# Designing a minibinder against a Vibrio DUF1284 protein

The target, a DUF1284 domain-containing protein from Vibrio sp. SS-MA-C1-2: MIKLRPHHLLCCLTFSGKGYTQAFIDNYYQIIGRLKKQEKVKIVASPDDICSPVCQDKSHHCFESRITARDQAVLEDFERYTDLHLKVDSIIEPNLLFNDEIQKFFKQDLIRTGCIDCQWKDLCDLEAENNFSSAVLNRKEV

The starting binder, 80 residues long: GKEEEKEFRFMLQLLKSITKKARRRGLKEADDLEKLYNLYLAGRGRLTQSKMRAKGFSESFFDFLYDNYPYLYYEFQPNN

This is the structural model for those sequences.
């Protein structure tokens, strides 16, 4: 089961192989591969399986109030625009989180309240403007 | 190859967009971001932090990248 904090639901849509260290990037590729195979997701409130390689250097950063507020904003946006009723400890199939309808909401800025002050926003904006064409989640397996 | 050209163009678009945003916000780093764009373009995407330092980029600019655009900070580190 893959543990994802709420704002990483948005980041997975746009991940294109850019990140922190190579260890972070390699881990992210593995997580995306598991999502493509429909391994179930558990929504968590704290450091998740994506950010574990980097939290050791800035472990207290992952618990900062601005990051928690970002997660809450994502959950509220999903509640407004989807029937998923996501909350911490929800278990859900990846295809309900990562599909064309969610990508459409992303491009329309309907689910991006949590992105406003994100260090990654400019990267994610460009990927969405390019119709997620570089996103690893959209790439064909072999 | 085709994937390398696609990444090169994506990175040029990204650096240009970030530079324009920094200019609109009046950030002091806008000049360095434009210099980074030009250096990335001239080298056809082959750029490292070592080469940036040789071209006069300061450690404060690398701190700025780490704090605001960490993916750019790490993009230019050597893999080995």
């Amino acid at each position: 089961m893959i543990k994802l904090r709420p704002h990483h639901l948005l980041c997975c849509l746009t991940f294109s192989g850019k990140g922190y260290t190579q260890a972070f990037i390699d881990n992210y590729y593995q997580i995306i591969g598991r999502l493509k195979k429909q391994e179930k997701v558990k929504i968590v409130a704290s450091p998740d399986d994506i950010c574990s390689p980097v939290c050791q250097d800035k472990s207290h950063h992952c618990f900062e109030s601005r990051i928690t507020a970002r997660d809450q904003a994502v959950l509220e946006d999903f509640e407004r625009y989807t029937d998923l009723h996501l909350k911490v400890d929800s278990i859900i199939e990846p295809n309900l989180l990562f599909n064309d309808e969610i990508q459409k909401f992303f491009k329309q800025d309907l689910i991006r309240t949590g992105c406003i002050d994100c260090q990654w926003k400019d990267l994610c904006d460009l990927e969405a403007e390019n119709n997620f064409s570089s996103a690893v989640l959209n790439r064909k397996e072999v | 190859g085709k994937e390398e050209e696609k990444e090169f163009r994506f990175m040029l678009q990204l650096l240009k967009s970030i530079t324009k945003k920094a200019r609109r916000r009046g950030l002091k780093e806008a000049d360095d971001l434009e210099k980074l764009y030009n250096l990335y373009l001239a080298g056809r995407g082959r750029l490292t932090q070592s080469k940036m330092r040789a071209k006069g980029f300061s450690e404060s600019f690398f701190d700025f990248l780490y704090d605001n655009y960490p993916y750019l900070y790490y993009e230019f580190q050597p893999n080995n």

The target site combined a helical face, bearing Trp120, Asp122, Leu123 and Leu126, with loop residues Lys18, Tyr20, Thr21 and Gln119. The binder approached it mainly through helices 1 and 5. Each round introduced two mutations into the template, the best binder so far. Every structure and outcome here came from a prediction model, and none was measured in an assay.

## The aromatic residues of the binder

Round 1 changed tyrosine 71 to phenylalanine and asparagine 80 to arginine, and predicted affinity rose. In helix 5, Phe71 lay against target Trp120 and Leu123 as the tyrosine had, a nonpolar setting suited to either ring. At the binder's C-terminus, Asn80 had made no lasting contact, whereas the longer arginine grazed target Gly19, Gln22 and Ile25. Either mutation could have supplied the gain, and both entered the template.

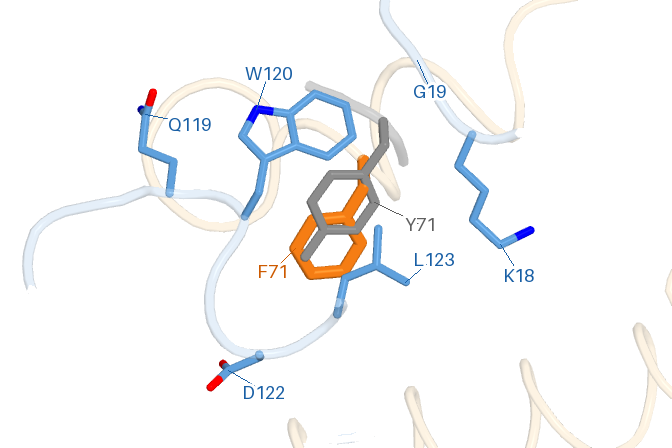
Tyrosine 71 to phenylalanine near target Trp120 and Leu123, with the old side chain gray, the new one orange and target residues blue. Each close-up shows one of several predicted models, with close polar atoms joined by dashes; the discussion ignores those that don't recur across predictions.

In round 2, tyrosine 69 to asparagine and phenylalanine 71 to leucine gave a much poorer predicted binder, which the model could not place reliably. Tyr69, in the loop before helix 5, had only brushed target Gln119 and Asp122. Leucine may have covered Trp120 and Leu123 less well than a ring, although two aromatic residues were lost at once.

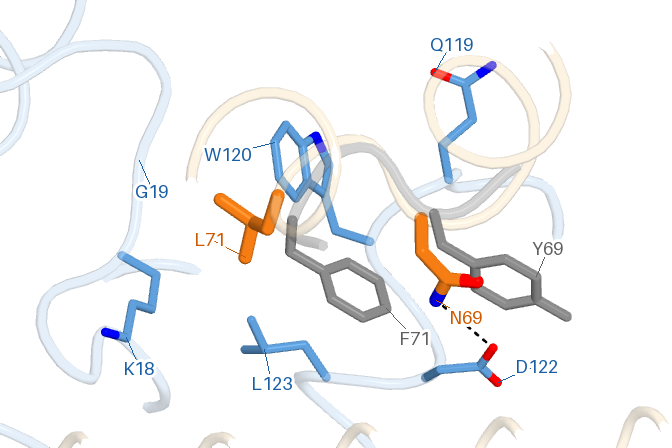
Phenylalanine 71 to leucine and tyrosine 69 to asparagine, with target Gln119, Trp120, Asp122 and Leu123.

Round 3 combined phenylalanine 10 to tyrosine with lysine 21 to asparagine, both in helix 1, and the predicted effect was negative. Phe10 had rested on target Lys18, Leu123, Leu126 and Glu127. Tyrosine gave up the last two, touching Ser134 and hydrogen bonding to Ser16 instead. The short, neutral Asn21 could not reproduce the lysine's salt bridge to target Asp122. The new hydrogen bond apparently did not repay these losses.

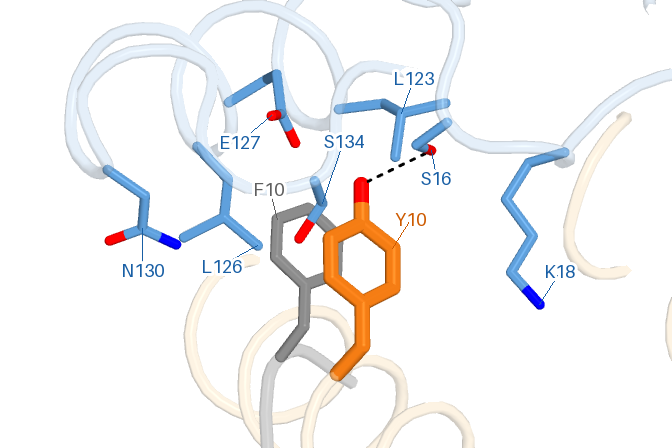
Phenylalanine 10 to tyrosine among target Ser16, Lys18, Leu123, Leu126 and Glu127.

## The loops around target Gln119 and Tyr20

Asparagine 68 to glutamate and proline 70 to alanine, in round 4, were together predicted to be deleterious. Position 68, in helix 4, barely reached target Gln119 with either side chain. Pro70 had sat against Gln119 and Trp120, and alanine kept only Gln119. Proline restricts the backbone, so it may also have steadied the start of helix 5.

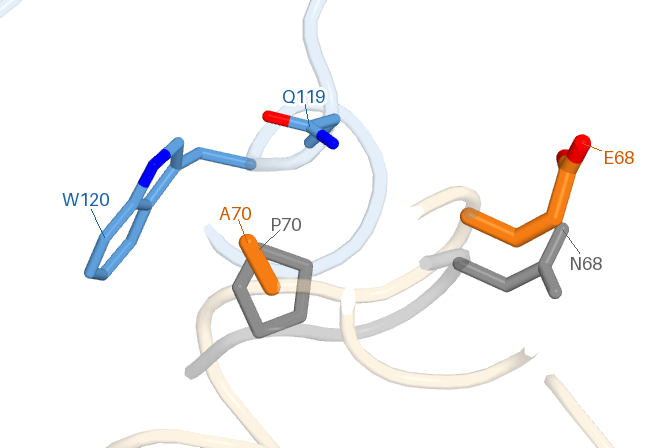
Proline 70 to alanine and asparagine 68 to glutamate beside target Gln119 and Trp120.

With aspartate 67 to threonine and tyrosine 74 to arginine in round 5, predicted affinity fell sharply, and no dependable complex emerged. The backbone of Asp67, in helix 4, had hydrogen bonded to target Gln119, while Tyr74 in helix 5 had leaned on target Tyr20. A flexible, charged arginine was plausibly a poor substitute for that contact between aromatic residues.

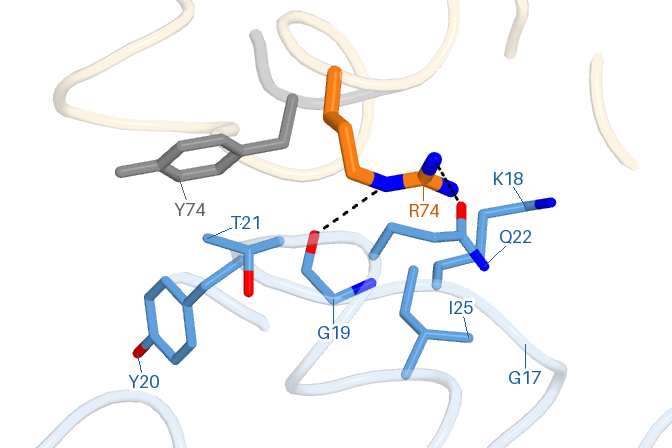
Tyrosine 74 to arginine beside target Gly19, Tyr20 and Thr21.

Round 6 changed glutamine 13 to isoleucine and tyrosine 74 to asparagine. The design was far less likely to bind, by the model, and its position on the target was uncertain. Gln13, in helix 1, had touched target Leu126 and hydrogen bonded to Asn130, a bond unavailable to an isoleucine side chain. Asparagine also removed the ring facing target Tyr20, a loss shared with the previous round.

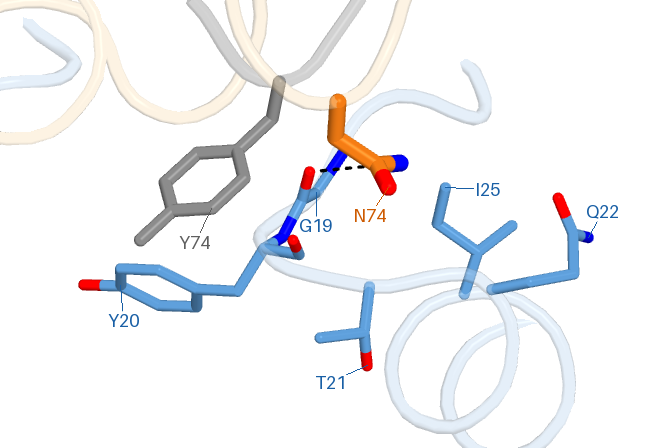
Tyrosine 74 to asparagine near target Tyr20, Thr21 and Gln22.

## The binder's tail and the flanks of the site

In round 7, phenylalanine 10 to leucine and arginine 80 to alanine had a strongly negative predicted effect. The model found no reliable arrangement, so the cause was unclear. Phe10 had spanned a broad patch around target Leu123 and Leu126, which leucine may have been too small to cover, and alanine lacked the reach of Arg80.

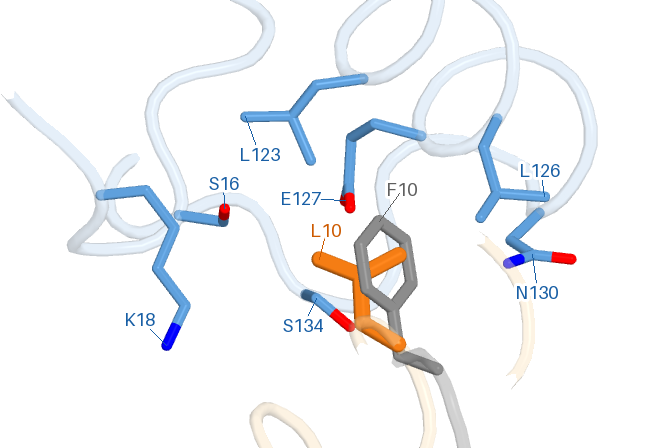
Phenylalanine 10 to leucine facing target Leu123, Leu126 and Glu127.

Round 8 paired glutamate 75 to lysine with arginine 80 to lysine and yielded a poorer predicted binder. Glu75, in helix 5, had formed a salt bridge with target Lys18. Reversing its charge abolished the contact, as expected for two positive side chains. Lys80 kept the tail's charge but brushed only target Gln22.

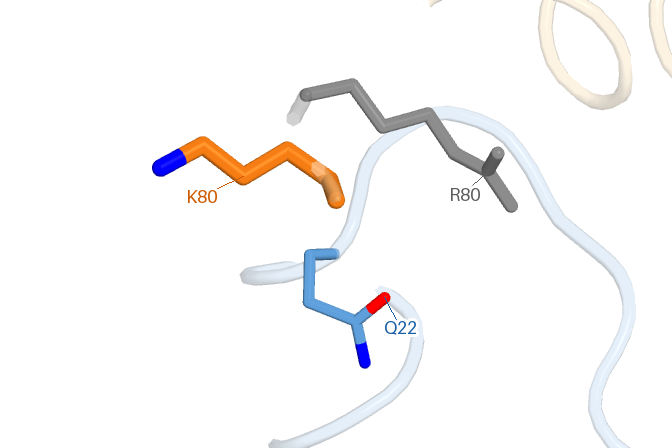
Arginine 80 to lysine near target Gln22, with the old binder laid onto the new pose.

Predicted affinity fell steeply in round 9, after isoleucine 18 to tyrosine and aspartate 67 to glutamine. No trustworthy pose remained to explain it. Binder Ile18, in helix 1, had only skimmed target Asp122, so a bulky ring might have crowded the interface or disturbed the binder's own packing. Glutamine also removed the negative charge beside target Gln119.

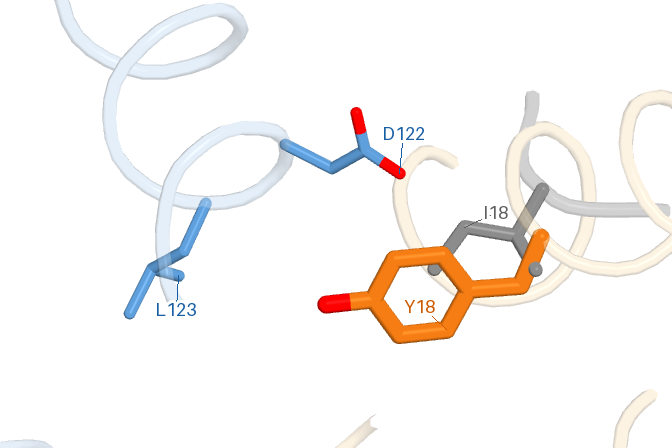
Isoleucine 18 to tyrosine near target Asp122 and Leu123.

Round 10, proline 70 to glutamate with arginine 80 to leucine, was predicted to be strongly deleterious. Glu70 still touched target Gln119, exchanged Trp120 for Tyr20 and hydrogen bonded to His61, while Leu80 made no persistent contact. Losing the rigid proline, the arginine or both seemed to outweigh the added bond.

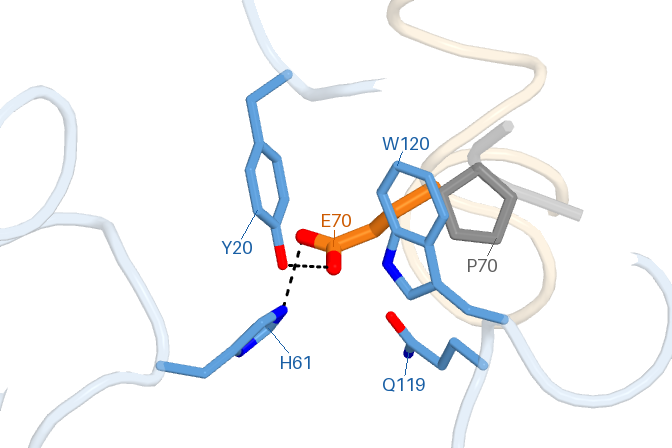
Proline 70 to glutamate among target Tyr20, His61, Gln119 and Trp120.

Isoleucine 18 to valine and proline 70 to alanine made the round 11 design a far poorer predicted binder. The contacts did not explain this. Val18 packed against target Asp122, and Ala70 kept both Gln119 and Trp120 while adding a backbone hydrogen bond to Gln119. Binder Lys21 even gained a salt bridge to target Asp125, although Phe10 lost target Glu127. A conformational role for proline remained one possibility.

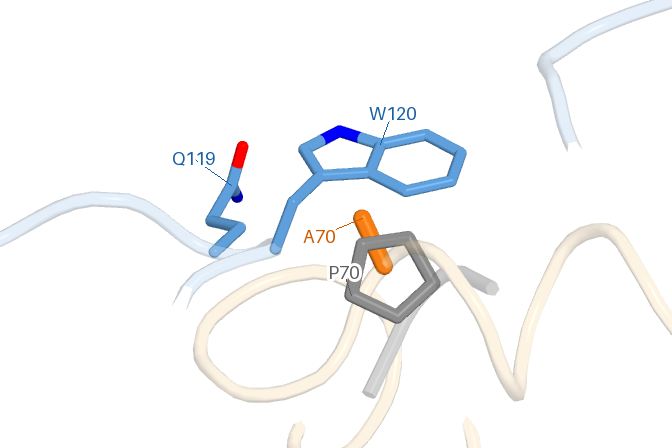
Proline 70 to alanine beside target Gln119 and Trp120.

## Helix 1 and the target's helical face

Round 12 introduced lysine 6 to phenylalanine and asparagine 68 to aspartate, and predicted affinity fell. Lys6 had hydrogen bonded to the backbone of target Ser133, whereas phenylalanine simply rested against Ser134. This polar edge probably offered little to a hydrophobic ring. Asp68, like the asparagine, hardly touched target Gln119.

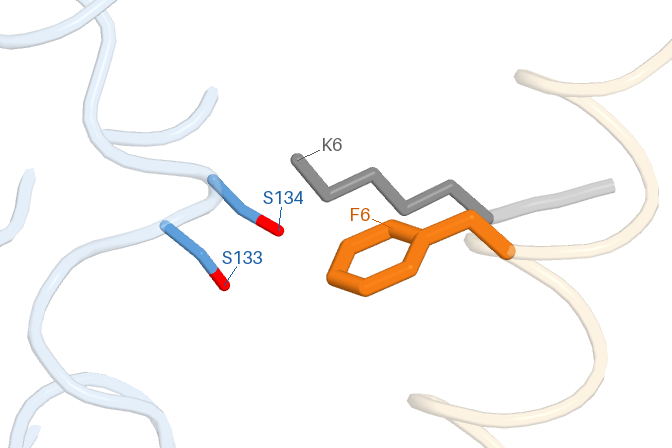
Lysine 6 to phenylalanine near target Ser133 and Ser134.

Leucine 14 to methionine and aspartate 67 to phenylalanine left the round 13 design less likely to bind, by the model. Met14 met the same target residues as leucine, Asp122, Leu123 and Leu126, and the backbone at position 67 still bonded to Gln119. With contacts unchanged, methionine's flexibility or the loss of the aspartate side chain were only tentative explanations.

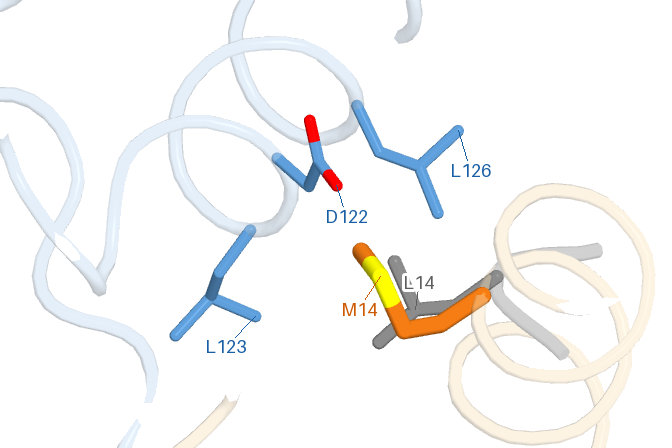
Leucine 14 to methionine against target Asp122, Leu123 and Leu126.

In round 14, serine 17 to arginine and phenylalanine 71 to tyrosine were together predicted to be beneficial. Ser17 had made no sustained contact, but arginine reached from helix 1 to form a salt bridge with target Glu129. The restored Tyr71 stayed against target Trp120 and Leu123. Nearby, binder Tyr69 gained a hydrogen bond to target Asp122, and Pro70 shifted from Trp120 to Tyr20. The salt bridge was a plausible but unisolated cause, and this design became the template.

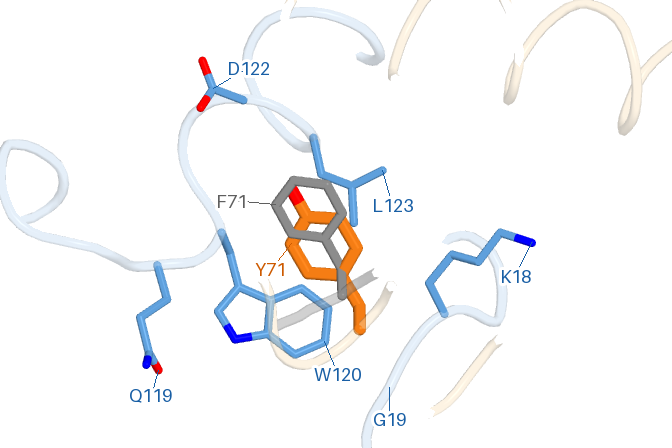
Phenylalanine 71 to tyrosine near target Trp120, Asp122 and Leu123.

Round 15 changed glutamine 13 to isoleucine and glutamine 77 to aspartate, giving a better predicted binder. Ile13 kept the contact with target Leu126, presenting a nonpolar side chain to a nonpolar partner. Position 77, in the tail, had no regular target contact before or after, but binder Arg80 now hydrogen bonded to target Gln22 and packed against Ile25. Both mutations were carried forward. That Ile13 was tolerated here suggested that Asn74 had been the main liability in round 6.

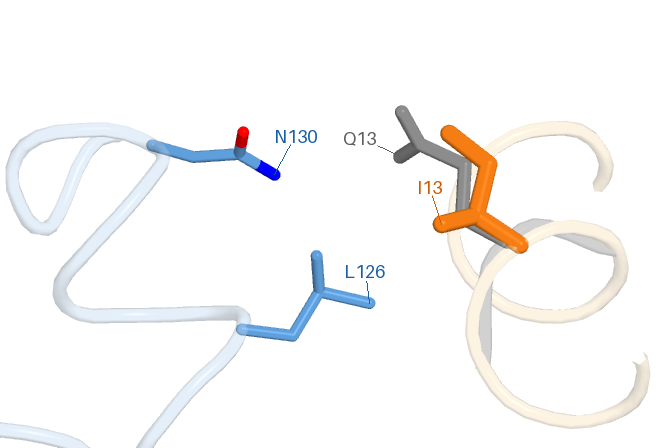
Glutamine 13 to isoleucine beside target Leu126 and Asn130.

## Ring contacts in helices 5 and 1

The predicted effect of round 16, tyrosine 71 to leucine with tyrosine 74 to valine, was strongly negative, and the model could not settle on a pose. Tyr71 had covered target Trp120 and Leu123, and Tyr74 had covered Tyr20 and Thr21. Both replacements were hydrophobic, which suggested that ring size or shape mattered at one or both positions.

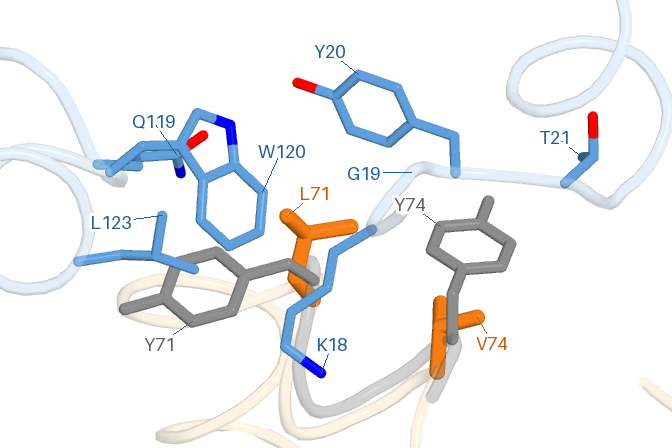
Tyrosine 71 to leucine and tyrosine 74 to valine, with target Tyr20, Thr21, Trp120 and Leu123.

Phenylalanine 10 to serine and aspartate 67 to valine lowered predicted affinity in round 17. Where the ring had lain on target Leu123, Leu126 and Glu127, the small, polar serine just grazed Leu126, probably leaving nonpolar surface uncovered. Val67 preserved the backbone bond to target Gln119, but binder Tyr69 lost its hold on Asp122.

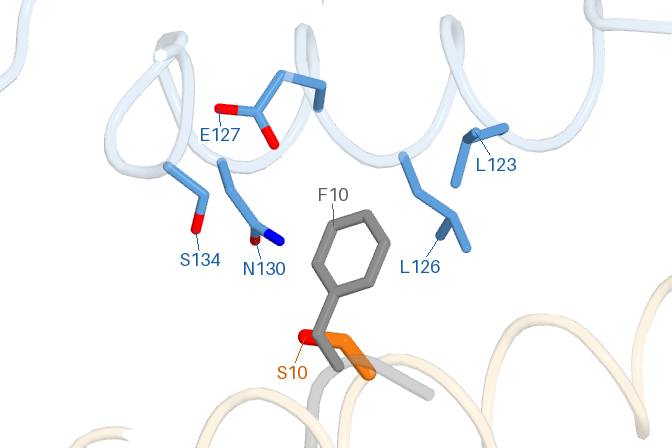
Phenylalanine 10 to serine facing target Leu123, Leu126 and Glu127.

Round 18 changed phenylalanine 10 to methionine and lysine 21 to alanine, and predicted affinity fell markedly. Met10 touched target Leu126 and Asn130 but left Leu123 and Glu127. Alanine removed the salt bridge to target Asp122, which also lost its contact with binder Tyr69, and Arg80 no longer bonded to target Gln22. As in round 3, the costs of the two mutations could not be separated.

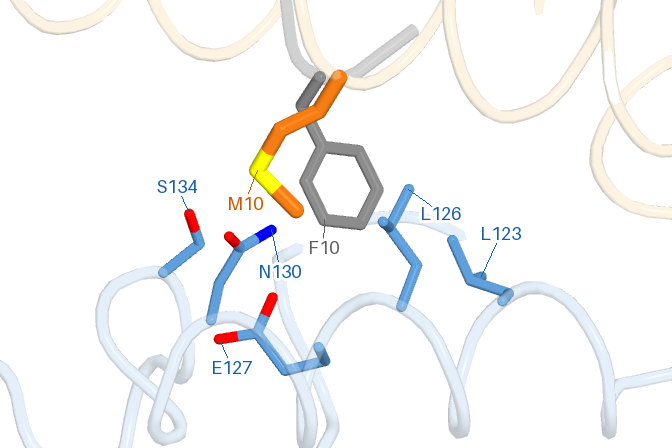
Phenylalanine 10 to methionine near target Leu123, Leu126 and Asn130.

## What the target asks of a binder

The best design came from round 15: GKEEEKEFRFMLILLKRITKKARRRGLKEADDLEKLYNLYLAGRGRLTQSKMRAKGFSESFFDFLYDNYPYLYYEFDPNR

It differed from the start at Ile13, Arg17, Asp77 and Arg80, and was a far better predicted binder, with a confidently modelled interface.

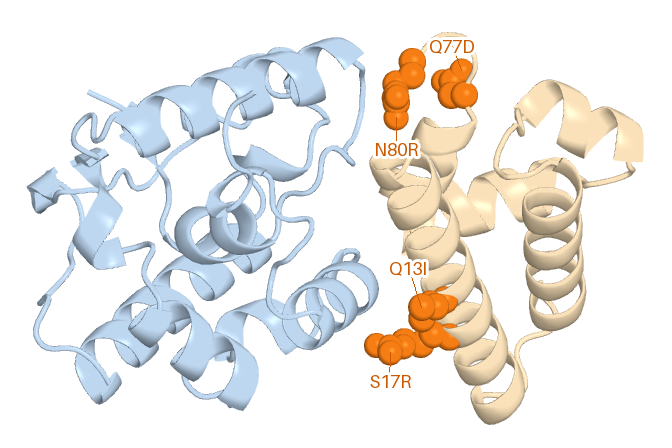
The whole final complex, with the target pale blue, the binder pale orange and side chains that differ from the start as orange spheres.

Because mutations came in pairs, the preferences at single positions remained inferences. The predictions favored a hydrophobic face on helix 1, with Phe10, Ile13 and Leu14 over the target's Leu123 and Leu126 patch. They also favored two rings on helix 5: tyrosine or phenylalanine at position 71 against target Trp120 and Leu123, and Tyr74 against Tyr20. Ahead of these, the favored design kept Pro70 and Asp67 beside target Gln119.

Around this core, the predictions favored complementary charges: binder Arg17 with target Glu129, binder Lys21 with target Asp122, and binder Glu7 and Glu75 with target Lys18. Binder Tyr69 and Arg80 added hydrogen bonds to target Asp122 and Gln22. The changes to avoid, by the model, were replacing Phe10, Ile18, Asp67 or Pro70, removing the rings at positions 71 and 74, and breaking salt bridges, even when new contacts appeared in exchange.